User: The target is a CheW-like domain-containing protein from Nitrosococcus.

Target sequence: MSPDSIAMTSLRRLIGYQVQHQGIPCQIVEVLEEGPVLVLQEIACNRVIQPDQFGKARRWVPQILEIRVRGSSGQLTPGFLDLGVVQFLLP

Starting antibody Fv: VH: EVQLVQSGAEVKKPGESLNISCKASGYSFTNFLIAWVRQLPGKGLEWMGIILPQESLARYSPSFQGQVTISADKSISTAYLQWRSLKASDSAVYYCARFDILYGTFDLWGRGTLVTVSS VL: QSVLTQPPSVSGAPGQRVTISCAGSSSNIGNDYLVYWYQQLPGTAPKLLIYGNDDRPSGVPDRFSGSKSGTSASLAITGLQAEDEADYYCQSVDQGVGPRLVFGTGTKVTVL

Predicted starting complex, target first:
Amino acid sequence: MSPDSIAMTSLRRLIGYQVQHQGIPCQIVEVLEEGPVLVLQEIACNRVIQPDQFGKARRWVPQILEIRVRGSSGQLTPGFLDLGVVQFLLP
Amino acid sequence: EVQLVQSGAEVKKPGESLNISCKASGYSFTNFLIAWVRQLPGKGLEWMGIILPQESLARYSPSFQGQVTISADKSISTAYLQWRSLKASDSAVYYCARFDILYGTFDLWGRGTLVTVSS
Amino acid sequence: QSVLTQPPSVSGAPGQRVTISCAGSSSNIGNDYLVYWYQQLPGTAPKLLIYGNDDRPSGVPDRFSGSKSGTSASLAITGLQAEDEADYYCQSVDQGVGPRLVFGTGTKVTVL
């Protein structure tokens, strides 16, 4: 099994977890092989949809965020560690 | 140079406490995991537990839960393995190793610390 | 009662092929957990030899190969050389008592 496949198998176990990113609640929705990268989607529970100038509701679109898991030296990045999910990868 | 430097050999008596150390250099200590592995004389390798120093998050093998304490001091890039009360059966070589949680590999090893416990 | 069982020893003449088995169960190798192999030369720390069942790190000769089938794994050494005389350990994850890292019982390879 290639190194990328090994890392991807481990990281896909995190899909579905709700996390905080810079104080904003998000959910892990995808893992991208290059990097590897976690894809986060903001959870809109506290957002107010404001009407436009014609009174029509303006639809809020959840932001998509990318968190690299590894840095250039193979270390876990601070962005990944701050998600608090390493415990779910431990044996 | 990327390395793990372990503390020197220990000769102890049953009932004594012990703290052995594993100092990392040449890489970002807090961003990798450190595991402890025991090797009894003439026997194989046994995983004892693992720590993520950034969070002080430790996990123990069921066989070692309650027997030892694994800790880390981020300020000096050092992991520790500690006993409150040694037994003669604790005589072994103890290795620290860096663990890559994504690949599941022990990719960097200390040279081991020989612990001898006898009366 | 070892979780991953290896033969205590195997031997071969220089140039021959030897194999080392690693017998697991449905709680580890048989549950799609990956198998890793470590070489421990006399008086030294272990060294990563094979990862992810069959991949070699940079610097490990291609005469070392790993495989996995069912609940078991195997390490093969072809073209056996004197410097291959060492202890060899398989390693995996076991969920029998809960997730934990486990090493095999170890195999001493002797070069005749």

Model: Every structure and outcome here is a prediction, with no measured affinity behind it.

User: Numbering each chain sequentially and leaving target residues unprefixed, does binding survive H:N31S, H:L52P and H:L102R intact?

Model: No, it is predicted to weaken sharply. At the start, H:N31 hydrogen-bonds to the L76 backbone, H:L52 touches L81 and V86, and H:L102 lies against A7, L11 and R70. The candidate has no reliable pose. Arginine might repel R70, but any of the mutations could contribute.

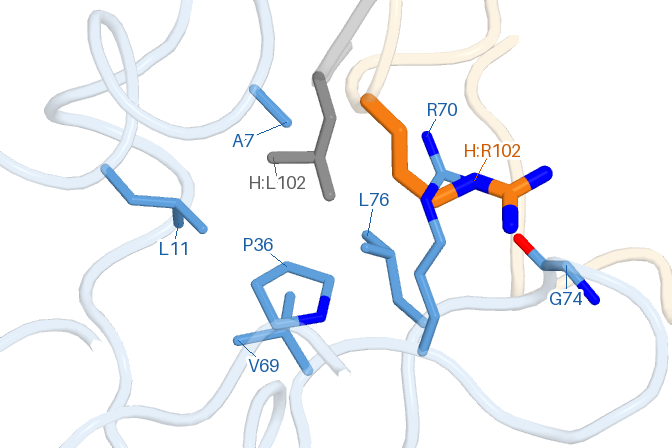
H:L102R overlaid on the earlier pose near A7, L11 and R70, with the old side chain gray, the new orange and the target blue. Only one of the repeated predictions is pictured each time, with dashes for its possible hydrogen bonds; only those that persist from model to model count as bonds in the text.

User: How would H:N31T with H:L102P change the interaction?

Model: It would likely weaken it greatly, leaving no dependable pose. Threonine may not reproduce H:N31's contacts with Q75 and L81, while proline shortens H:102 and constrains the CDR-H3 backbone.

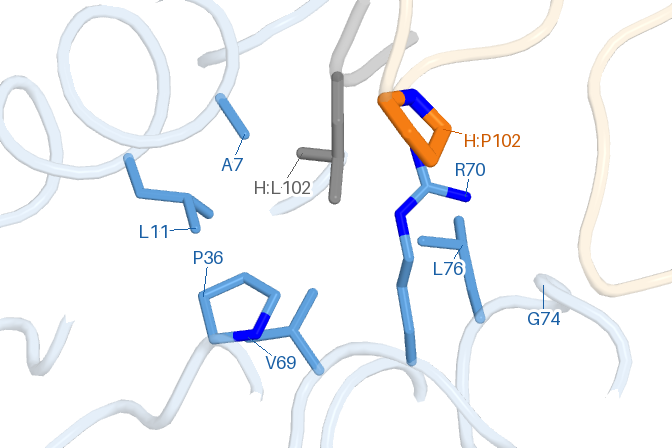
H:L102P overlaid on the earlier pose near A7, L11 and R70.

User: Rate H:I101V with L:Y36N for binding.

Model: Harmful, most likely. H:I101 rests against L89 and L90, and L:Y36 only grazes I6. Both replacements are smaller and could leave gaps, though the pose is too uncertain to tell.

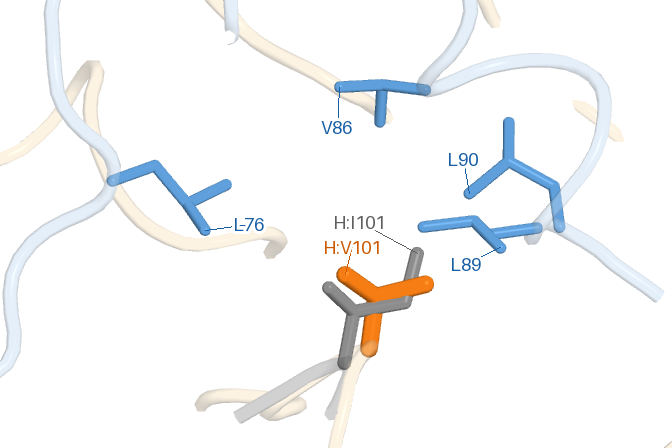
H:I101V with L76, V86, L89 and L90.

User: How do L:Y36W, L:G52D and L:L101Y alter recognition?

Model: Predicted recognition worsens greatly. L:Y36 and L:G52 skim I6, and L:L101 meets P91. Each replacement is larger, so crowding is plausible, but no trustworthy pose emerges.

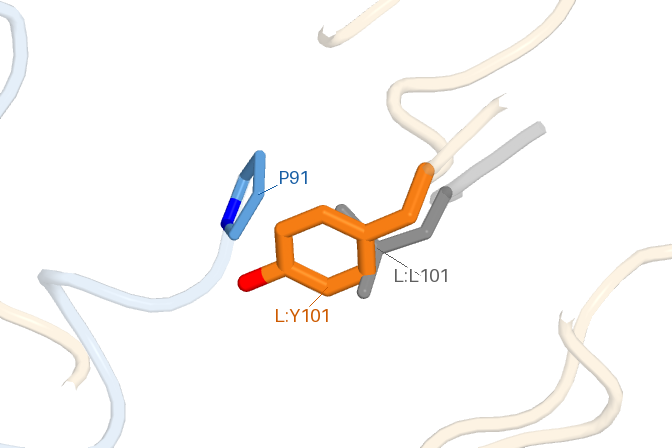
L:L101Y beside P91.

User: Does binding survive H:Y103K and L:L101N?

Model: No, it is expected to weaken. H:Y103 covers P3 and A7, and L:L101 touches P91. The new placement is uncertain, but lysine could bring positive charge near R70, and asparagine offers a proline ring less nonpolar surface.

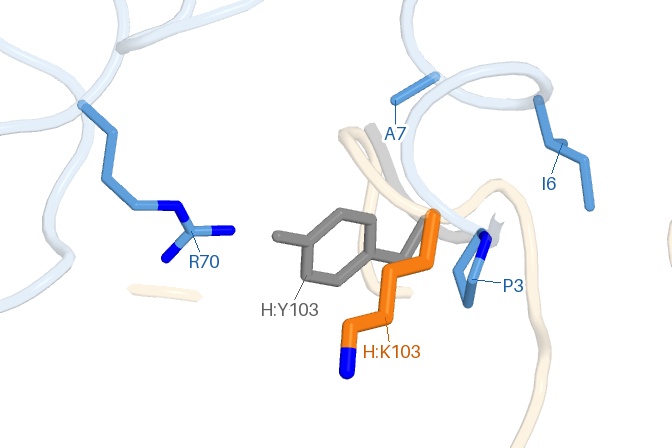
H:Y103K with P3, I6, A7 and R70.

User: What would H:R59M, H:I101W and L:D55Y do to the interaction?

Model: They would probably weaken it severely, and no clear pose forms. Methionine cannot keep H:R59's hydrogen bond to the P91 backbone, tryptophan may be too large beside L89 and L90, and L:D55Y adds bulk near the target's N-terminus.

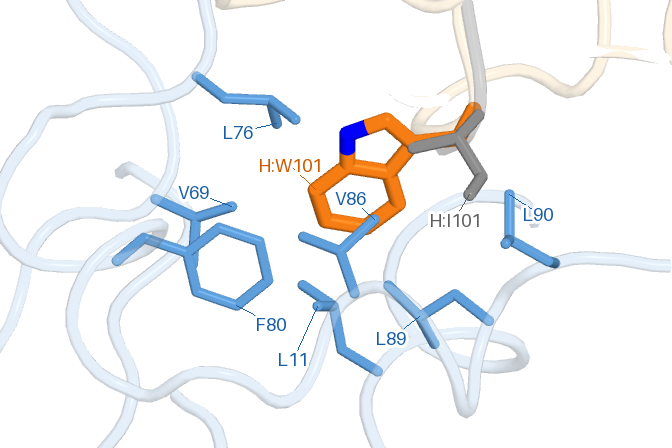
H:I101W overlaid on the earlier pose near L76, L89 and L90.

User: How do you rate H:R59S with H:L102R?

Model: Very harmful, most likely. Serine lacks H:R59's reach toward L90 and P91, and arginine again replaces the leucine beside R70. Neither effect is isolated, and the binding mode is unresolved.

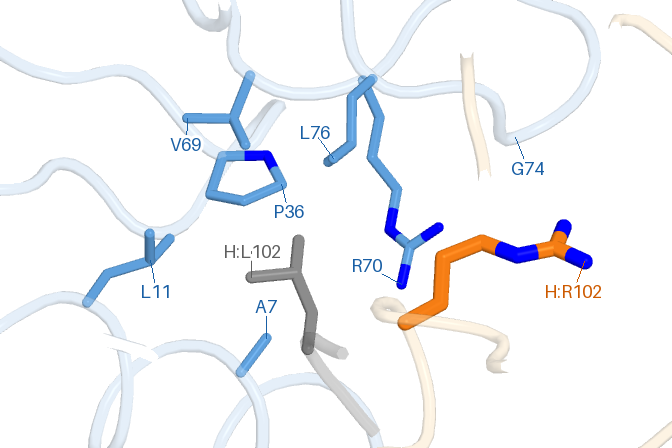
H:L102R overlaid on the earlier pose near A7, L11 and R70.

User: How does recognition change with H:N31Y and L:L34Y?

Model: It improves in the prediction, making this the running best. H:Y31 gives up asparagine's side-chain hydrogen bond to L76 but keeps the backbone one, stays against Q75 and L81, and adds packing with L76 and P78. L:Y34 retains leucine's contacts with M1 and I6 and hydrogen-bonds to T9. Either tyrosine could supply the gain.

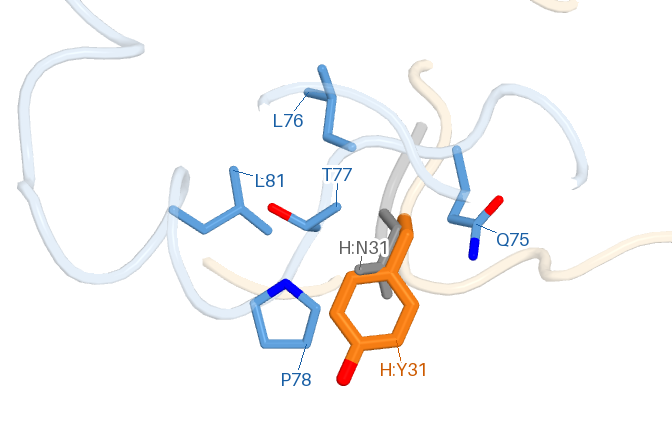
H:N31Y with Q75, L76, P78 and L81.

User: On that background, does binding hold up with H:L102Q and L:Y51W?

Model: No, modelled binding falls steeply, with no settled pose. In the running best, H:L102 contacts A7, L11 and R70 and makes a backbone hydrogen bond to S10. Glutamine makes that position polar, while tryptophan may crowd P3 and I6, which L:Y51 touches.

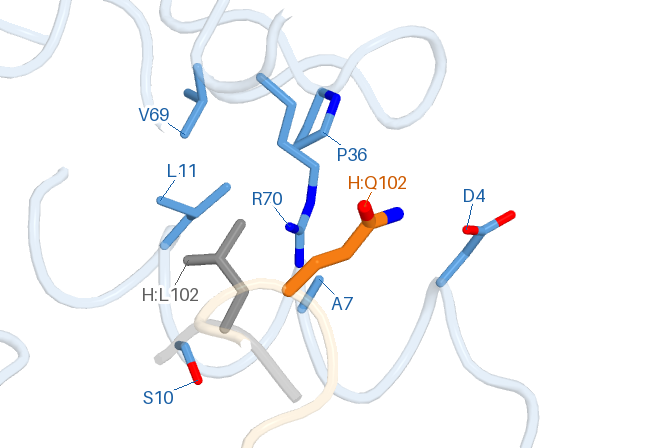
H:L102Q overlaid on the earlier pose near A7, S10, L11 and R70.

User: How would H:Y31V, H:L52G and L:Y34L affect the interaction?

Model: They would likely weaken it greatly. Both new tyrosines go, taking away the ring against P78 and the hydroxyl that bonds to T9, and glycine leaves no side chain for V86. No credible pose remains.

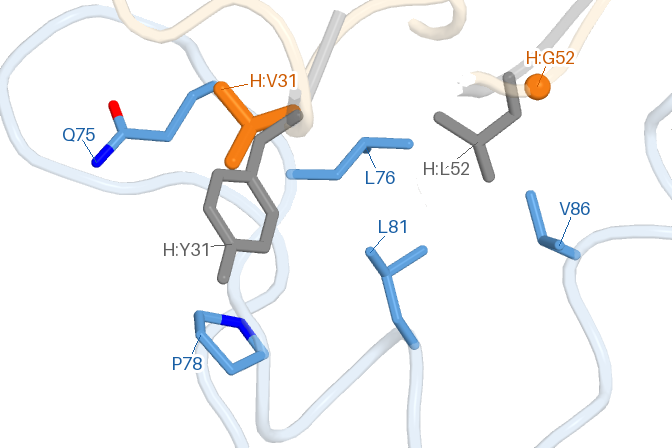
H:Y31V and H:L52G overlaid on the earlier pose near P78, L81 and V86.

User: Rate H:R59I together with H:I101R.

Model: Strongly harmful, by prediction, and the pose is uncertain. H:R59 leans on L90, and H:I101 nestles among L76, L89 and L90. Burying a charge among those leucines would plausibly be costly, though H:R59I may also matter.

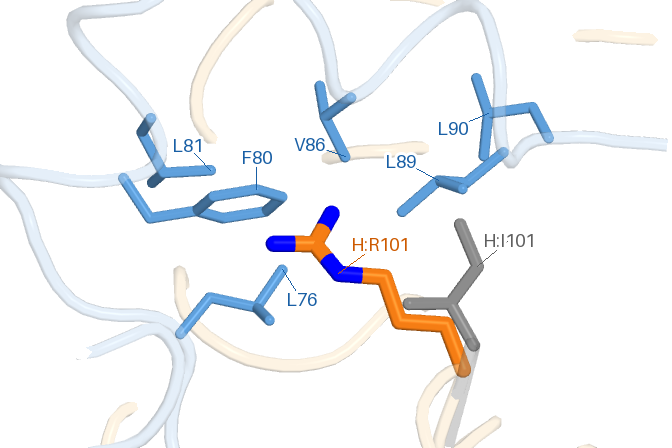
H:I101R overlaid on the earlier pose near L76, L89 and L90.

User: How do H:S28V, H:L102S and L:D54E alter recognition?

Model: Computed recognition becomes much worse, without a reliable pose. H:S28 only brushes Q75. Serine at H:102 would leave less surface against A7 and L11, and the longer glutamate may disturb L:D54's hydrogen bond to the M1 backbone.

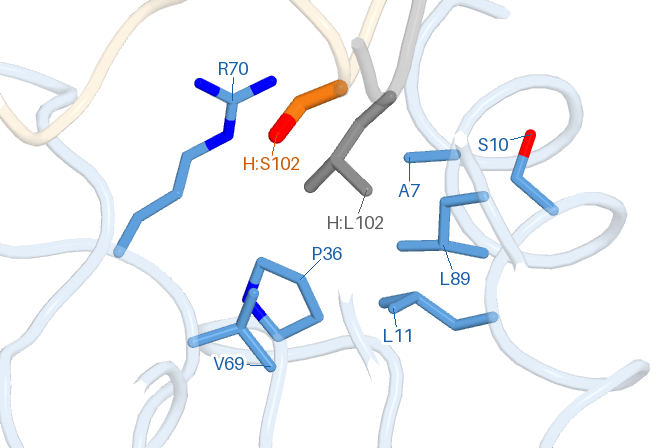
H:L102S overlaid on the earlier pose near A7, L11 and R70.

User: Does binding survive H:L102E alone?

Model: No, it is predicted to weaken drastically, and this mutation suffices to leave the pose unresolved. Glutamate might seem a partner for R70, but leucine also contacts A7 and L11, so the site probably needs a nonpolar fit more than an opposite charge.

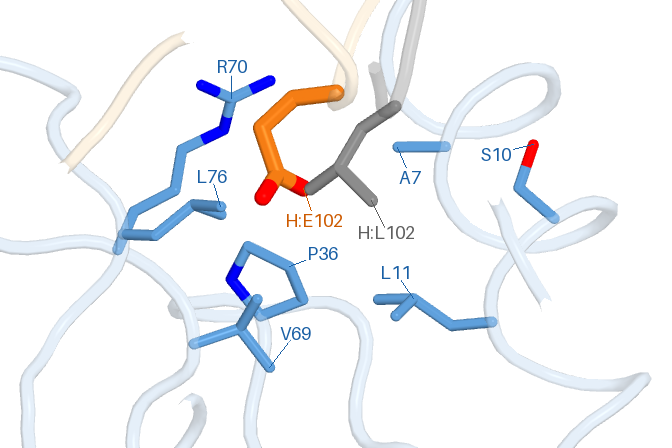
H:L102E overlaid on the earlier pose near A7, L11 and R70.

User: How would H:Y31L with H:L102F change the interaction?

Model: It would weaken it greatly, according to the model. H:L31 touches G74 and Q75 but loses L76, P78 and L81. H:F102 keeps A7 and R70, trades L11 for P36 and V69, and moves its backbone hydrogen bond from S10 to S5. H:I101 also loses L90. The interface seems to shift, so hydrophobicity alone may not be enough at these positions.

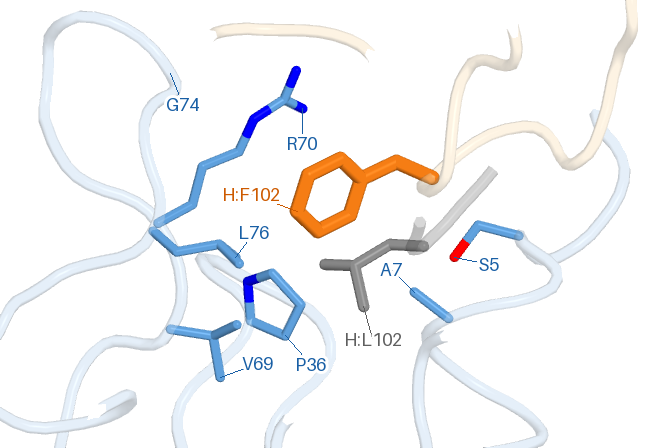
H:L102F with S5, A7, P36, V69 and R70.

User: Rate L:Y51A as a modification.

Model: Beneficial, most likely, and it becomes the running best. The framework tyrosine lies against P3 and I6, whereas alanine scarcely reaches I6. Lost contacts do not explain a gain; perhaps the smaller residue lets the target's N-terminal helix settle more comfortably.

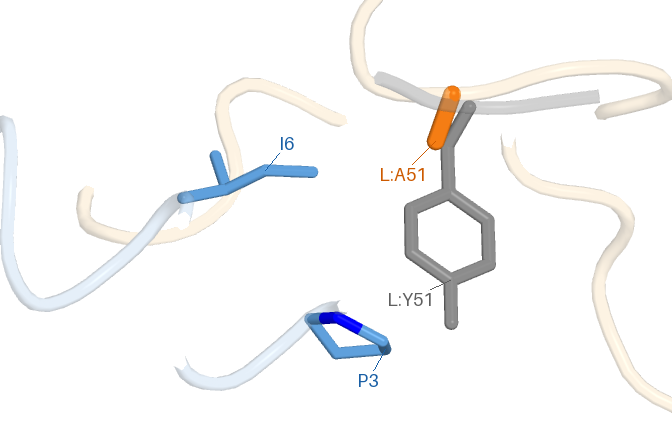
L:Y51A with P3 and I6.

User: How do H:L52I, H:Q54Y and H:L57I then alter recognition?

Model: Predicted recognition improves, and all three carry forward. H:I52 extends from V86 to Q87 and L90. H:Y54 keeps L81 and adds packing and a hydrogen bond with D82. H:I57 keeps Q87 but releases L90. Elsewhere, H:L33 gains V86, H:I50 gains L90 and H:L102 gains L76. This suggests a snugger fit, though no single mutation can take the credit.

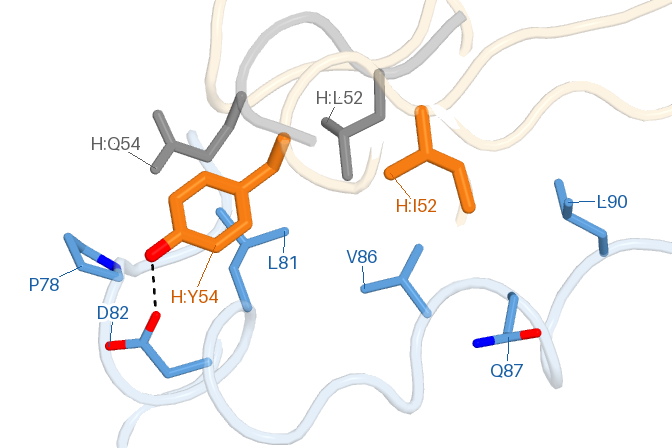
H:L52I and H:Q54Y with L81, D82, V86, Q87 and L90.

User: Does binding stay intact with H:Y103D, L:N31T and L:Y33R?

Model: Yes, it is predicted to be about the same, so the running best stands. H:D103 exchanges tyrosine's contacts with P3 and I6 for a salt bridge to R70. L:T31, like the asparagine, makes no lasting contact, while the previously idle L:33 now puts positive charge near R13. L:Y34 and L:D54 lose M1. Gains and losses may cancel.

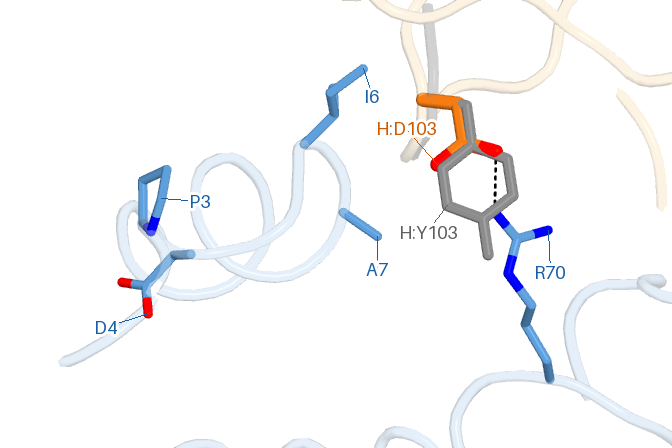
H:Y103D with P3, I6 and R70.

User: How would L:L101V change the interaction?

Model: It would likely weaken it, so it is not kept. Valine still touches P91, H:F99 joins it there, and L:Y33 gains I6 and R13. However, H:L33 loses V86, and H:L102 loses L76 and its hydrogen bond to S10. The shorter side chain may shift the complex at the heavy chain's expense.

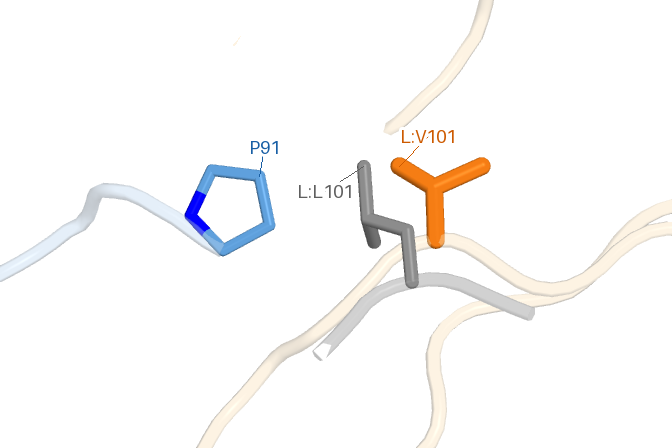
L:L101V beside P91.

User: Which design is best overall, and what does this target want?

Model: The best carries H:N31Y, H:L52I, H:Q54Y, H:L57I, L:L34Y and L:Y51A. It is predicted to bind far better than the start, with a confidently modelled interface.

Its sequence: VH: EVQLVQSGAEVKKPGESLNISCKASGYSFTYFLIAWVRQLPGKGLEWMGIIIPYESIARYSPSFQGQVTISADKSISTAYLQWRSLKASDSAVYYCARFDILYGTFDLWGRGTLVTVSS VL: QSVLTQPPSVSGAPGQRVTISCAGSSSNIGNDYYVYWYQQLPGTAPKLLIAGNDDRPSGVPDRFSGSKSGTSASLAITGLQAEDEADYYCQSVDQGVGPRLVFGTGTKVTVL

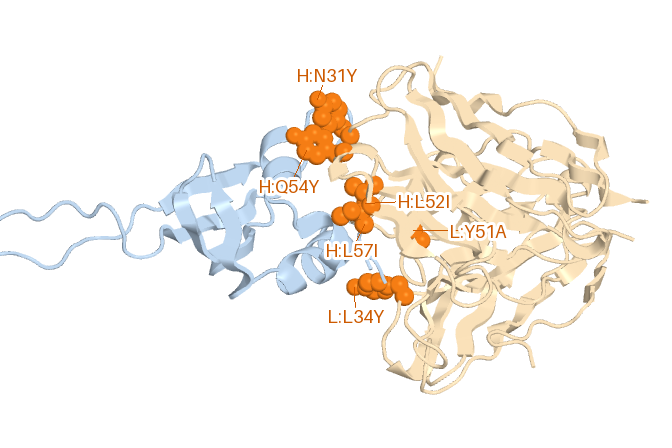
The final complex, with the target pale blue, the binder pale orange and the side chains changed from the start as orange spheres.

The predictions favor an aliphatic centre: leucine at H:102 against A7, L11, R70 and L76, and isoleucine at H:101 among L76, L89 and L90, with H:D100 forming a salt bridge to R70. Branched nonpolar residues at H:52 and H:57 suit the surface around V86 and Q87, and leucine beats valine at L:101 beside P91.

Around that centre, the favored designs have tyrosines at H:31 against P78 and L81, at H:54 bonding to D82, and at L:34 bonding to T9, although each arrives with other mutations. Alanine is preferred to tyrosine at L:51.

Avoid glutamate at H:102, and be wary of any replacement there or at H:101, since every such candidate fares worse, though nearly all carry other mutations too. New positive charge near R70 also looks risky.